The target is a type II toxin-antitoxin system VapC family toxin from Nostoc.

Target sequence: MGKLPSKGRLMSNLVTDTHALIWYLEDSSRLSPAANQAFEECERGEIVIYIPTICLVEIIYLQEKGRISADMKSQLDAALIAGNSGMILANLTDQVVTTSDGATK

Starting nanobody, numbered sequentially along its chain: QVQLVESGGGSVQPGGSLRLSCVVSGYTFSLLLIGWFRQVPGKGLEWVSGINPSSGSTYYADSVKGRFTISQDNAKNTVYLQMNSLKPEDTAMYYCAARPYFPPDDNSRRYWGKGTQVTVSS

Predicted complex (target, then binder):
Amino acid sequence: MGKLPSKGRLMSNLVTDTHALIWYLEDSSRLSPAANQAFEECERGEIVIYIPTICLVEIIYLQEKGRISADMKSQLDAALIAGNSGMILANLTDQVVTTSDGATK
Amino acid sequence: QVQLVESGGGSVQPGGSLRLSCVVSGYTFSLLLIGWFRQVPGKGLEWVSGINPSSGSTYYADSVKGRFTISQDNAKNTVYLQMNSLKPEDTAMYYCAARPYFPPDDNSRRYWGKGTQVTVSS
Repeated sequence: MGKLPSKGRLMSNLVTDTHALIWYLEDSSRLSPAANQAFEECERGEIVIYIPTICLVEIIYLQEKGRISADMKSQLDAALIAGNSGMILANLTDQVVTTSDGATK
Repeated sequence: QVQLVESGGGSVQPGGSLRLSCVVSGYTFSLLLIGWFRQVPGKGLEWVSGINPSSGSTYYADSVKGRFTISQDNAKNTVYLQMNSLKPEDTAMYYCAARPYFPPDDNSRRYWGKGTQVTVSS
């Protein structure tokens, strides 16, 4: 018999992984409608999405290898500057995503 | 404590120019994303321009491309917005805003100045 949580989380726990972030910035159809809606709500200031700093490193790596657009880092910077305050770059290193529901890779 | 102090606003005729300044203190300048926003009374806040001081990369809203230029003086912790070919629709309160690129805590919020008024009218 397990304990039920007393109630939901006190704050948003939406955390993106690198692929979801890239797909959002590319406006890719590979991003699920639910994830796309979450990013849009975030850009309107309605929710918070944490971006782990490892995502930046992975984006830079993928750019250097030619696996994604060469301007992806610039697109992220533009989004952070122009958007509301809902996207947060966070030093959430190696522990951020592994406990989630096996989020899309 | 991060502080942003804008200056350089004023009244100008259409076609004129103004330069806004934003002096930043209380944080490492190169670790910020810094930008300008504007607000016409009764309307929402509109992003105008931004700069990443560490890379020097600059960004502009479509409505101001070619007329406005954002720049920086790292020695003075200052960001400038040179506004040329001003139009009546550029009339607004202009705010400098900054957010840490790598925030040290869970605080995601921008820091805001108090604003400087720009009025473009005959």

Every structure and every judgment about binding here comes from computation, with no experimental measurement behind it.

## Design 1: p.Tyr59Gly

The substitution p.Tyr59Gly, in CDR2, is predicted to be helpful and gives the new working design. The tyrosine lies against target Asp77, Ala78 and Ile81, whereas glycine only grazes Ile81. The nanobody shifts, giving up some packing at Leu33, Tyr101 and Pro103, but its Ser55 now hydrogen-bonds to target Asp77, Ser57 rests against that same aspartate, and Trp47 reaches target Gly83. Removing the ring probably lets CDR2 settle more favorably on the target helix.

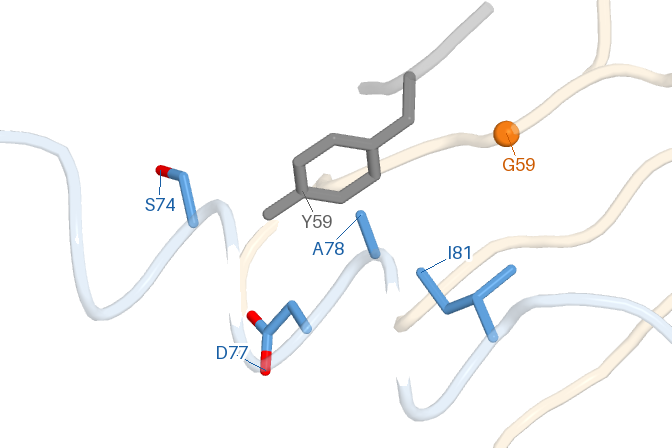
Close-up of p.Tyr59Gly, with the old side chain gray, the new residue orange, and target Ser74, Asp77, Ala78 and Ile81 blue. Dashes in these pictures mark polar contacts in a single prediction; only those that persist from model to model count as bonds in the text.

## Design 2: p.Tyr101Phe

With p.Tyr101Phe in CDR3, predicted affinity falls, so tyrosine stays. Either ring lies against target Leu80 and Leu89, but phenylalanine has no hydroxyl to hydrogen-bond with Asp77. The pose also moves, parting binder Trp47 from target Ile81 and breaking the bond from binder Arg110 to the target Gly83 backbone. The hydroxyl seems to help hold the nanobody in place.

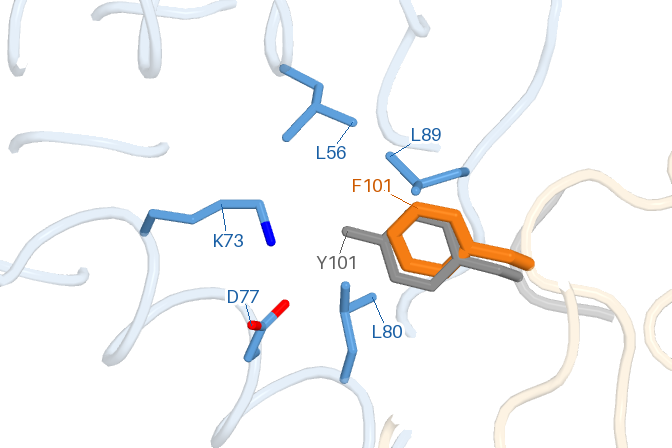
The p.Tyr101Phe site among target Leu56, Lys73, Asp77, Leu80 and Leu89.

## Design 3: p.Leu33Tyr

In CDR1, p.Leu33Tyr is predicted to be very harmful and is discarded. The leucine makes a hydrophobic contact with Leu80 on the target helix. With tyrosine, the nanobody cannot be placed reliably, so there are no new contacts to interpret. A longer, rigid side chain with a polar tip may fit this spot poorly.

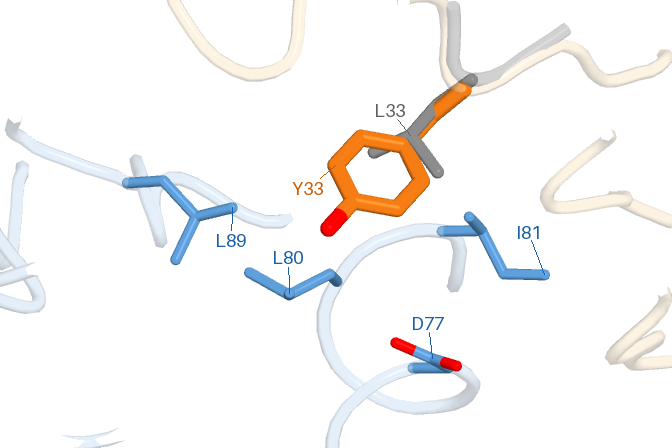
The substitution p.Leu33Tyr beside target Asp77, Leu80, Ile81 and Leu89.

## Design 4: p.Phe102Ile

The CDR3 variant p.Phe102Ile is predicted to bind better and becomes the working design. Phenylalanine contacts target Thr53, Leu56 and Leu89; isoleucine keeps Thr53 and Leu89 and lets go of Leu56. No added contact explains the gain. Perhaps a compact, branched hydrophobic group fits between the target's helix and strand more easily than a flat ring.

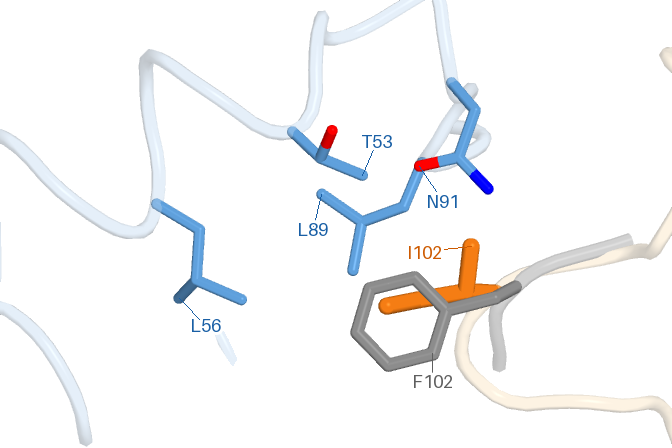
A view of p.Phe102Ile with target Thr53, Leu56, Leu89 and Asn91.

## Design 5: p.Asp106Pro

Further along CDR3, p.Asp106Pro is predicted to be harmless but offers no advantage and is not kept. The aspartate rests on target Tyr50 and hydrogen-bonds to it through its backbone. Proline loses that bond while touching both Tyr50 and Ala90, and binder Arg99 loses its bond to the target Met87 backbone. The added nonpolar contact may offset the polar losses.

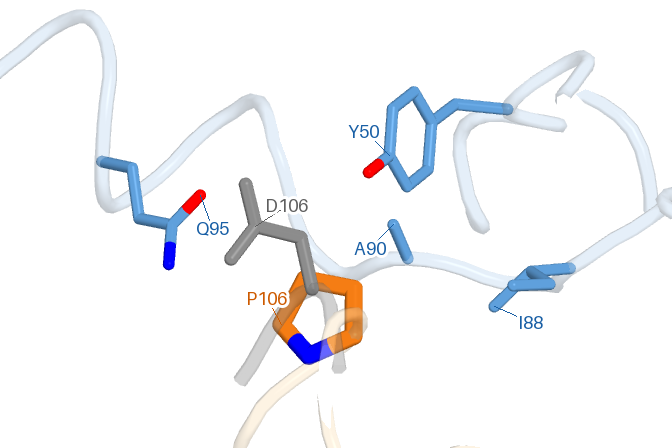
The p.Asp106Pro site with target Tyr50, Ile88, Ala90 and Gln95.

## Design 6: p.Arg99Met

The CDR3 substitution p.Arg99Met is predicted to destabilize the complex severely, and arginine is retained. Arginine hydrogen-bonds to the target backbone at Leu80 and Met87. Methionine is also long and flexible, but its side chain has no donors for backbone carbonyls, and the variant yields no trustworthy binding arrangement. This suggests that the guanidinium group acts as an anchor.

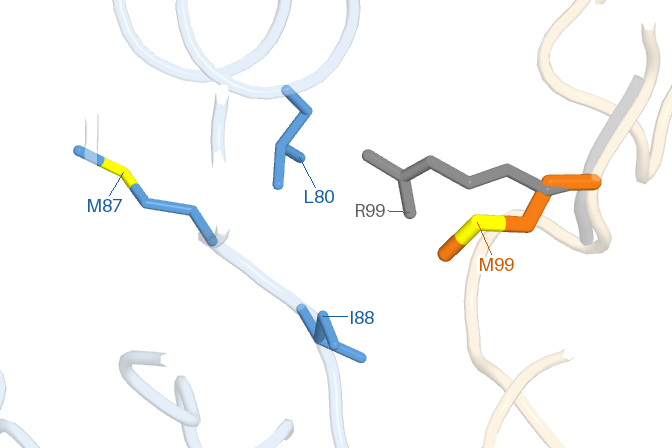
The p.Arg99Met variant laid onto the earlier design's pose, with target Leu80, Met87 and Ile88.

## Design 7: p.Tyr101His

Predicted affinity falls steeply with p.Tyr101His, which is set aside. In the working design, Tyr101 hydrogen-bonds to target Lys73 and Asp77 while its ring lies on Leu80 and Leu89. Histidine keeps only Leu89, and binder Asn52 also loses its bond to target Asp77. The smaller, more polar ring appears too short to reach the charged pair and less suited to the leucines.

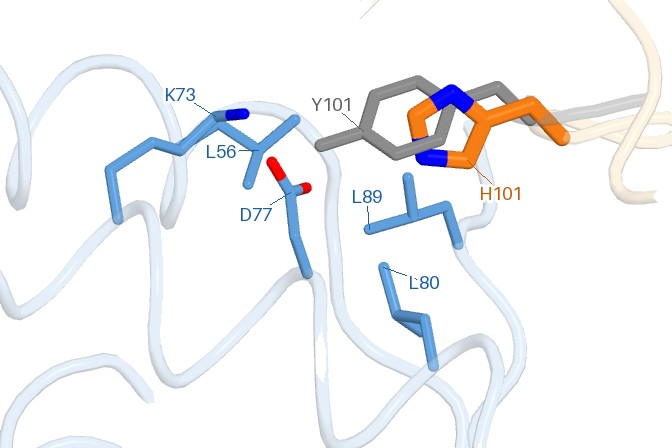
Target Leu56, Lys73, Asp77, Leu80 and Leu89 around p.Tyr101His.

## Design 8: p.Ile51Phe

A nanobody carrying p.Ile51Phe in CDR2 is predicted to bind worse, so isoleucine remains. Either residue only brushes target Ile81, and the differences appear elsewhere. Binder Leu33 gains contact with Ile81, but the framework residues Phe37 and Trp47 separate from target Gly83 and Ile81, respectively, and binder Asn52 stops bonding to Asp77. The larger ring probably disturbs its neighbors within the nanobody.

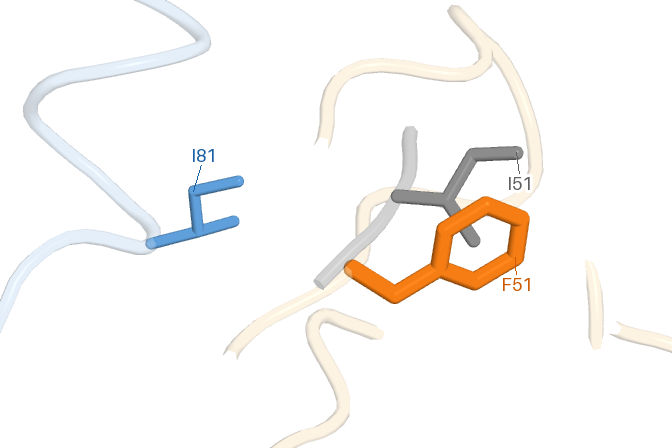
Close-up of p.Ile51Phe and target Ile81.

## Design 9: p.Tyr101Phe

Repeated with Ile102 now in the binder, p.Tyr101Phe is again predicted to be harmful and is left out. The ring keeps target Leu80 and Leu89 and adds Leu56, but the hydrogen bonds to Lys73 and Asp77 disappear. With no losses elsewhere, this comparison points more cleanly to the hydroxyl, whose absence the extra hydrophobic contact apparently cannot make up for.

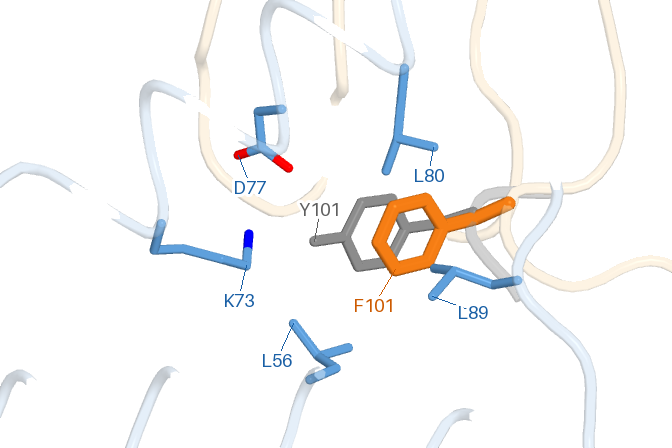
The substitution p.Tyr101Phe, shown with target Leu56, Lys73, Asp77, Leu80 and Leu89.

## Design 10: p.Ser57Thr

Predicted affinity is essentially unchanged by p.Ser57Thr in CDR2, and the working design keeps serine. Serine touches target Asp77 and hydrogen-bonds to it, while threonine lies against Asp77 and Ala78 without that bond. Binder Tyr101 gains packing against Asp77, and binder Phe37 leaves target Gly83. These exchanges seem to cancel.

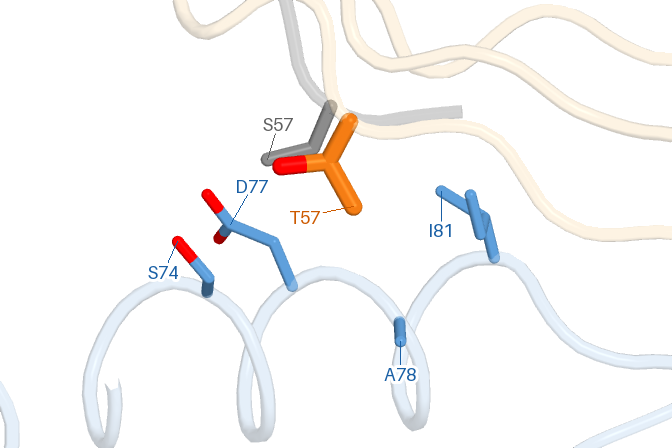
The p.Ser57Thr site beside target Ser74, Asp77, Ala78 and Ile81.

## Design 11: p.Gly50Ala

The CDR2 substitution p.Gly50Ala is predicted to destabilize the complex greatly and is rejected. Both residues make only glancing contact with target Ile81. As with p.Ile51Phe, binder Leu33 gains Ile81, while binder Phe37 and Trp47 lose target Gly83 and Ile81, respectively. The contacts hardly explain so large a penalty. There may be no room for a methyl group, or the backbone may need glycine's flexibility.

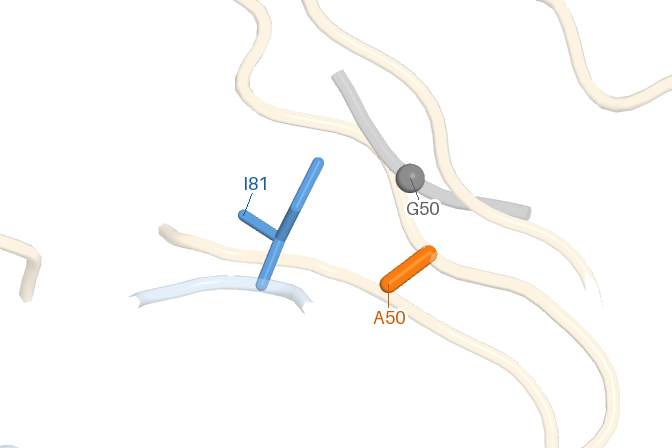
A view of p.Gly50Ala with target Ile81.

## Design 12: p.Arg99Ala

With p.Arg99Ala, the nanobody is predicted to bind far worse, and arginine again stays. The hydrogen bonds to the backbone of target Leu80 and Met87 vanish, and alanine makes no persistent contact in their place. Since both a long and a short nonpolar replacement fare badly, the likely requirement is arginine's ability to donate hydrogen bonds at the end of a long reach.

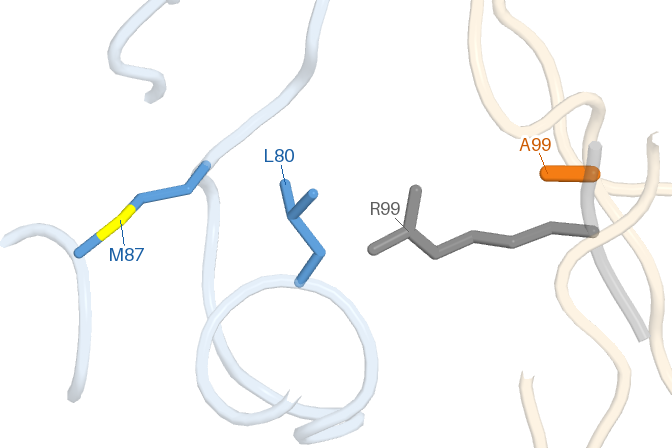
The substitution p.Arg99Ala with target Leu80 and Met87.

## Design 13: p.Tyr101Trp

Enlarging the CDR3 ring through p.Tyr101Trp is predicted to be highly harmful, and the change is dropped. Tryptophan retains target Leu89 but loses Leu80 and the hydrogen bonds to Lys73 and Asp77. The bond from binder Asn52 to Asp77 goes too. The indole presumably cannot both cover the leucines and put its polar nitrogen where tyrosine puts its hydroxyl.

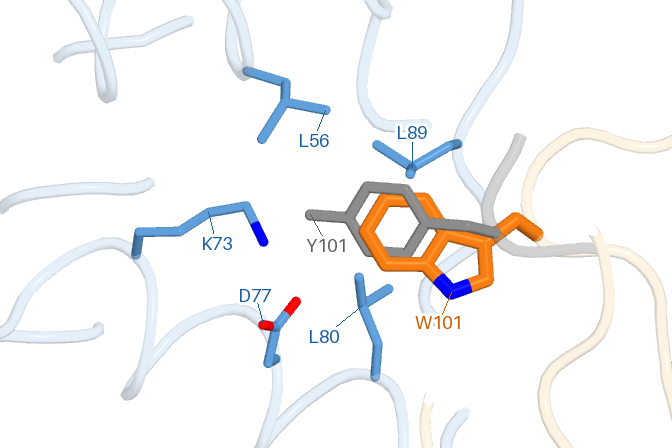
Close-up of p.Tyr101Trp among target Leu56, Lys73, Asp77, Leu80 and Leu89.

## Design 14: p.Leu33Glu

Predicted affinity falls sharply with p.Leu33Glu, so CDR1 keeps its leucine. The variant has no dependable placement on the target. Glutamate would bring a carboxylate to where leucine meets target Leu80, and burying an unpaired charge is costly. Taken with the tyrosine result, this suggests a preference for a moderately sized nonpolar side chain.

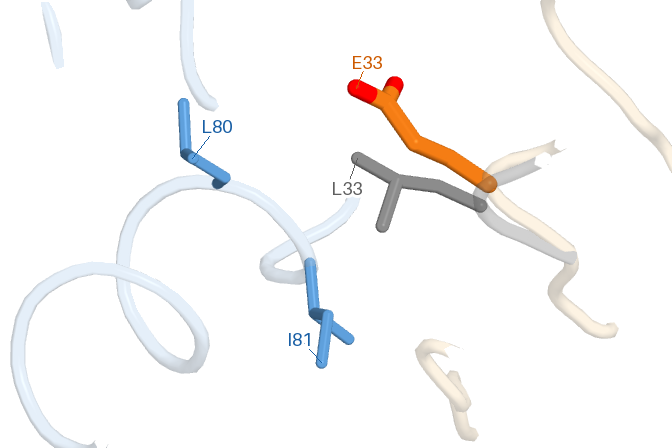
The p.Leu33Glu variant superimposed on the earlier design's pose, with target Leu80 and Ile81.

## Design 15: p.Thr58Leu

In CDR2, p.Thr58Leu is predicted to be neutral and is not carried forward. Threonine and leucine each just skim target Ile81, and no other contacts change. The side chain probably points mostly away from the interface, where added hydrophobic bulk has little to engage.

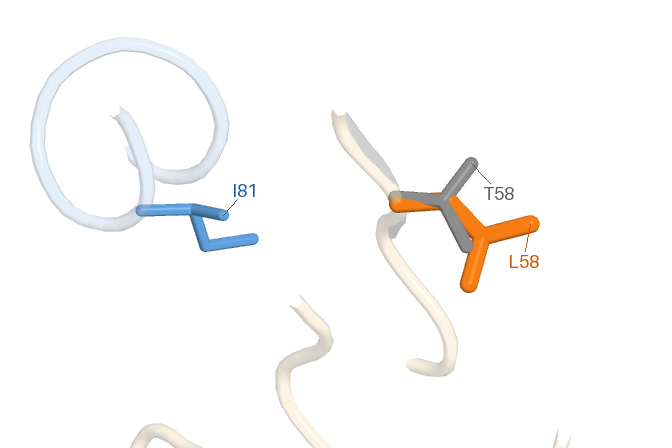
The p.Thr58Leu site and target Ile81.

## Design 16: p.Asn52Asp

The CDR2 variant p.Asn52Asp is predicted to bind much worse and is discarded. Asparagine hydrogen-bonds to target Asp77 and sits against Ile81. Aspartate keeps the Ile81 contact but puts a negative charge next to Asp77, which also loses its bond from binder Ser55. Because the shape hardly changes, replacing a hydrogen-bond donor with a repelling carboxylate is the likely cause.

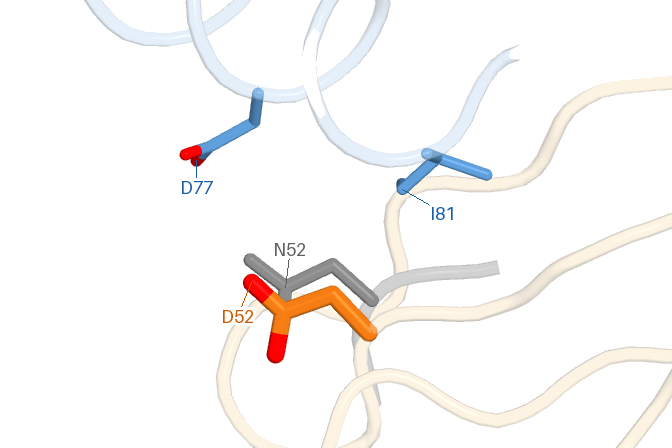
Target Asp77 and Ile81 beside p.Asn52Asp.

## Design 17: p.Ile102Thr

Back in CDR3, p.Ile102Thr is predicted to destabilize the complex, so isoleucine is kept. Isoleucine fits against target Thr53 and Leu89, whereas threonine makes only marginal contact with these residues and Asn91. Both side chains are beta-branched, so branching alone seems insufficient. With the phenylalanine comparison in mind, the site appears to favor a hydrophobic group of intermediate size.

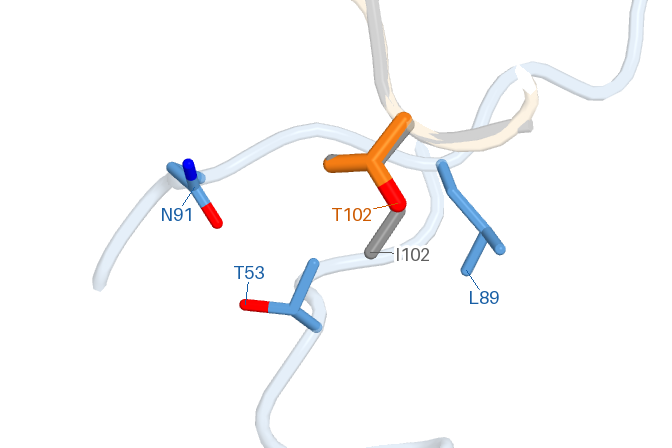
A view of p.Ile102Thr with target Thr53, Leu89 and Asn91.

## Design 18: p.Tyr101Gly

Removing the side chain with p.Tyr101Gly causes a large fall in predicted affinity, and the working design stands. Glycine loses the bonds to target Lys73 and Asp77 and the contact with Leu80, and scarcely reaches Leu89. Binder Trp47 also leaves target Ile81, and binder Asn52 no longer bonds to Asp77. Unlike the tyrosine at binder position 59, this one seems to support the surrounding interface.

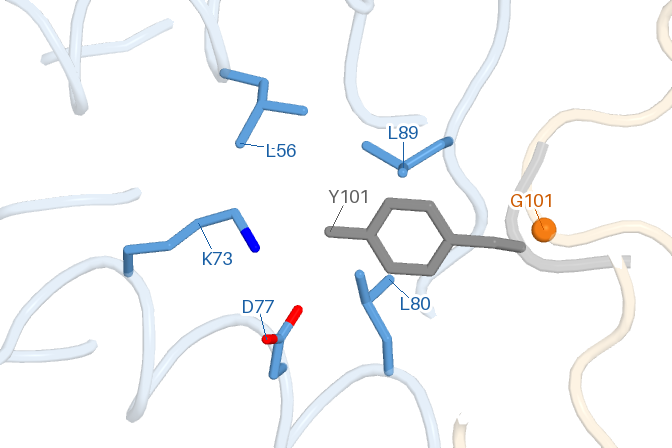
The p.Tyr101Gly site with target Leu56, Lys73, Asp77, Leu80 and Leu89.

## Design 19: p.Pro103Ser

Predicted affinity rises with p.Pro103Ser in CDR3, and the substitution joins the working design. Proline rests on target Ile88. Serine instead lies against Ala90, and its backbone hydrogen-bonds to the backbones of target Leu89 and Asn91. Proline lacks an amide hydrogen and restricts the chain, so replacing it probably lets the loop pair with the edge of the target strand. Whether serine itself is needed remains untested.

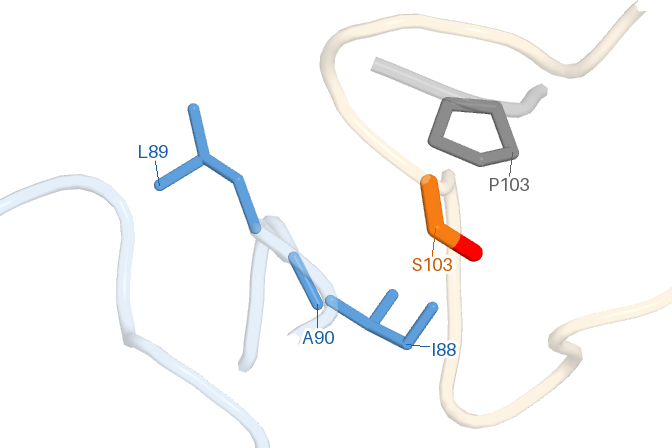
Close-up of p.Pro103Ser with target Ile88, Leu89 and Ala90.

## The final design

Design 19 is the best overall, carrying p.Tyr59Gly, p.Phe102Ile and p.Pro103Ser. It is predicted to bind far better than the starting nanobody, although confidence in its modelled interface is only moderate.

Final sequence: QVQLVESGGGSVQPGGSLRLSCVVSGYTFSLLLIGWFRQVPGKGLEWVSGINPSSGSTGYADSVKGRFTISQDNAKNTVYLQMNSLKPEDTAMYYCAARPYISPDDNSRRYWGKGTQVTVSS

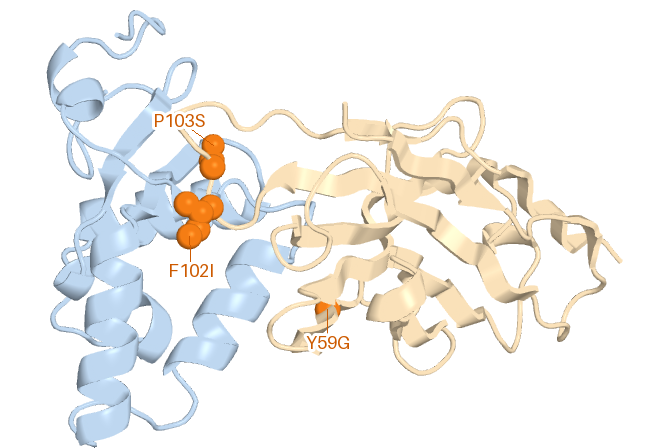
The whole final complex, with the target pale blue, the binder pale orange, and side chains that differ from the start as orange spheres.

## What this target wants from a binder

The predictions favor a binder that spans the target helix bearing Asp77, Leu80 and Ile81 and the strand from Met87 to Ala90. In CDR3, Arg99 links these elements through their backbones, while Tyr101 covers target Leu80 and Leu89 and offers its hydroxyl to Asp77, in some models to Lys73 as well. Every replacement tried at either position lowers predicted affinity.

Around these anchors, the models prefer medium-sized aliphatic side chains, with binder Leu33 against target Leu80 and binder Ile102 against target Thr53 and Leu89. Near target Asp77 they favor neutral polar residues, as in binder Asn52, Ser55 and Ser57; in the final model the serines bond to the aspartate and the asparagine rests on Ile81. Glycine is preferred to the larger alternatives tried at binder positions 50 and 59, apparently helping framework Phe37 and Trp47 meet the target around Ile81 to Gly83. Binder position 103 benefits from a backbone free to pair with the target strand.

The changes tried at binder positions 57, 58 and 106 are tolerated without predicted gain. The predictions argue against negative charge at 33 or 52, aromatic bulk at 33, 51, 59 or 102, a small polar residue at 102, and proline at 103.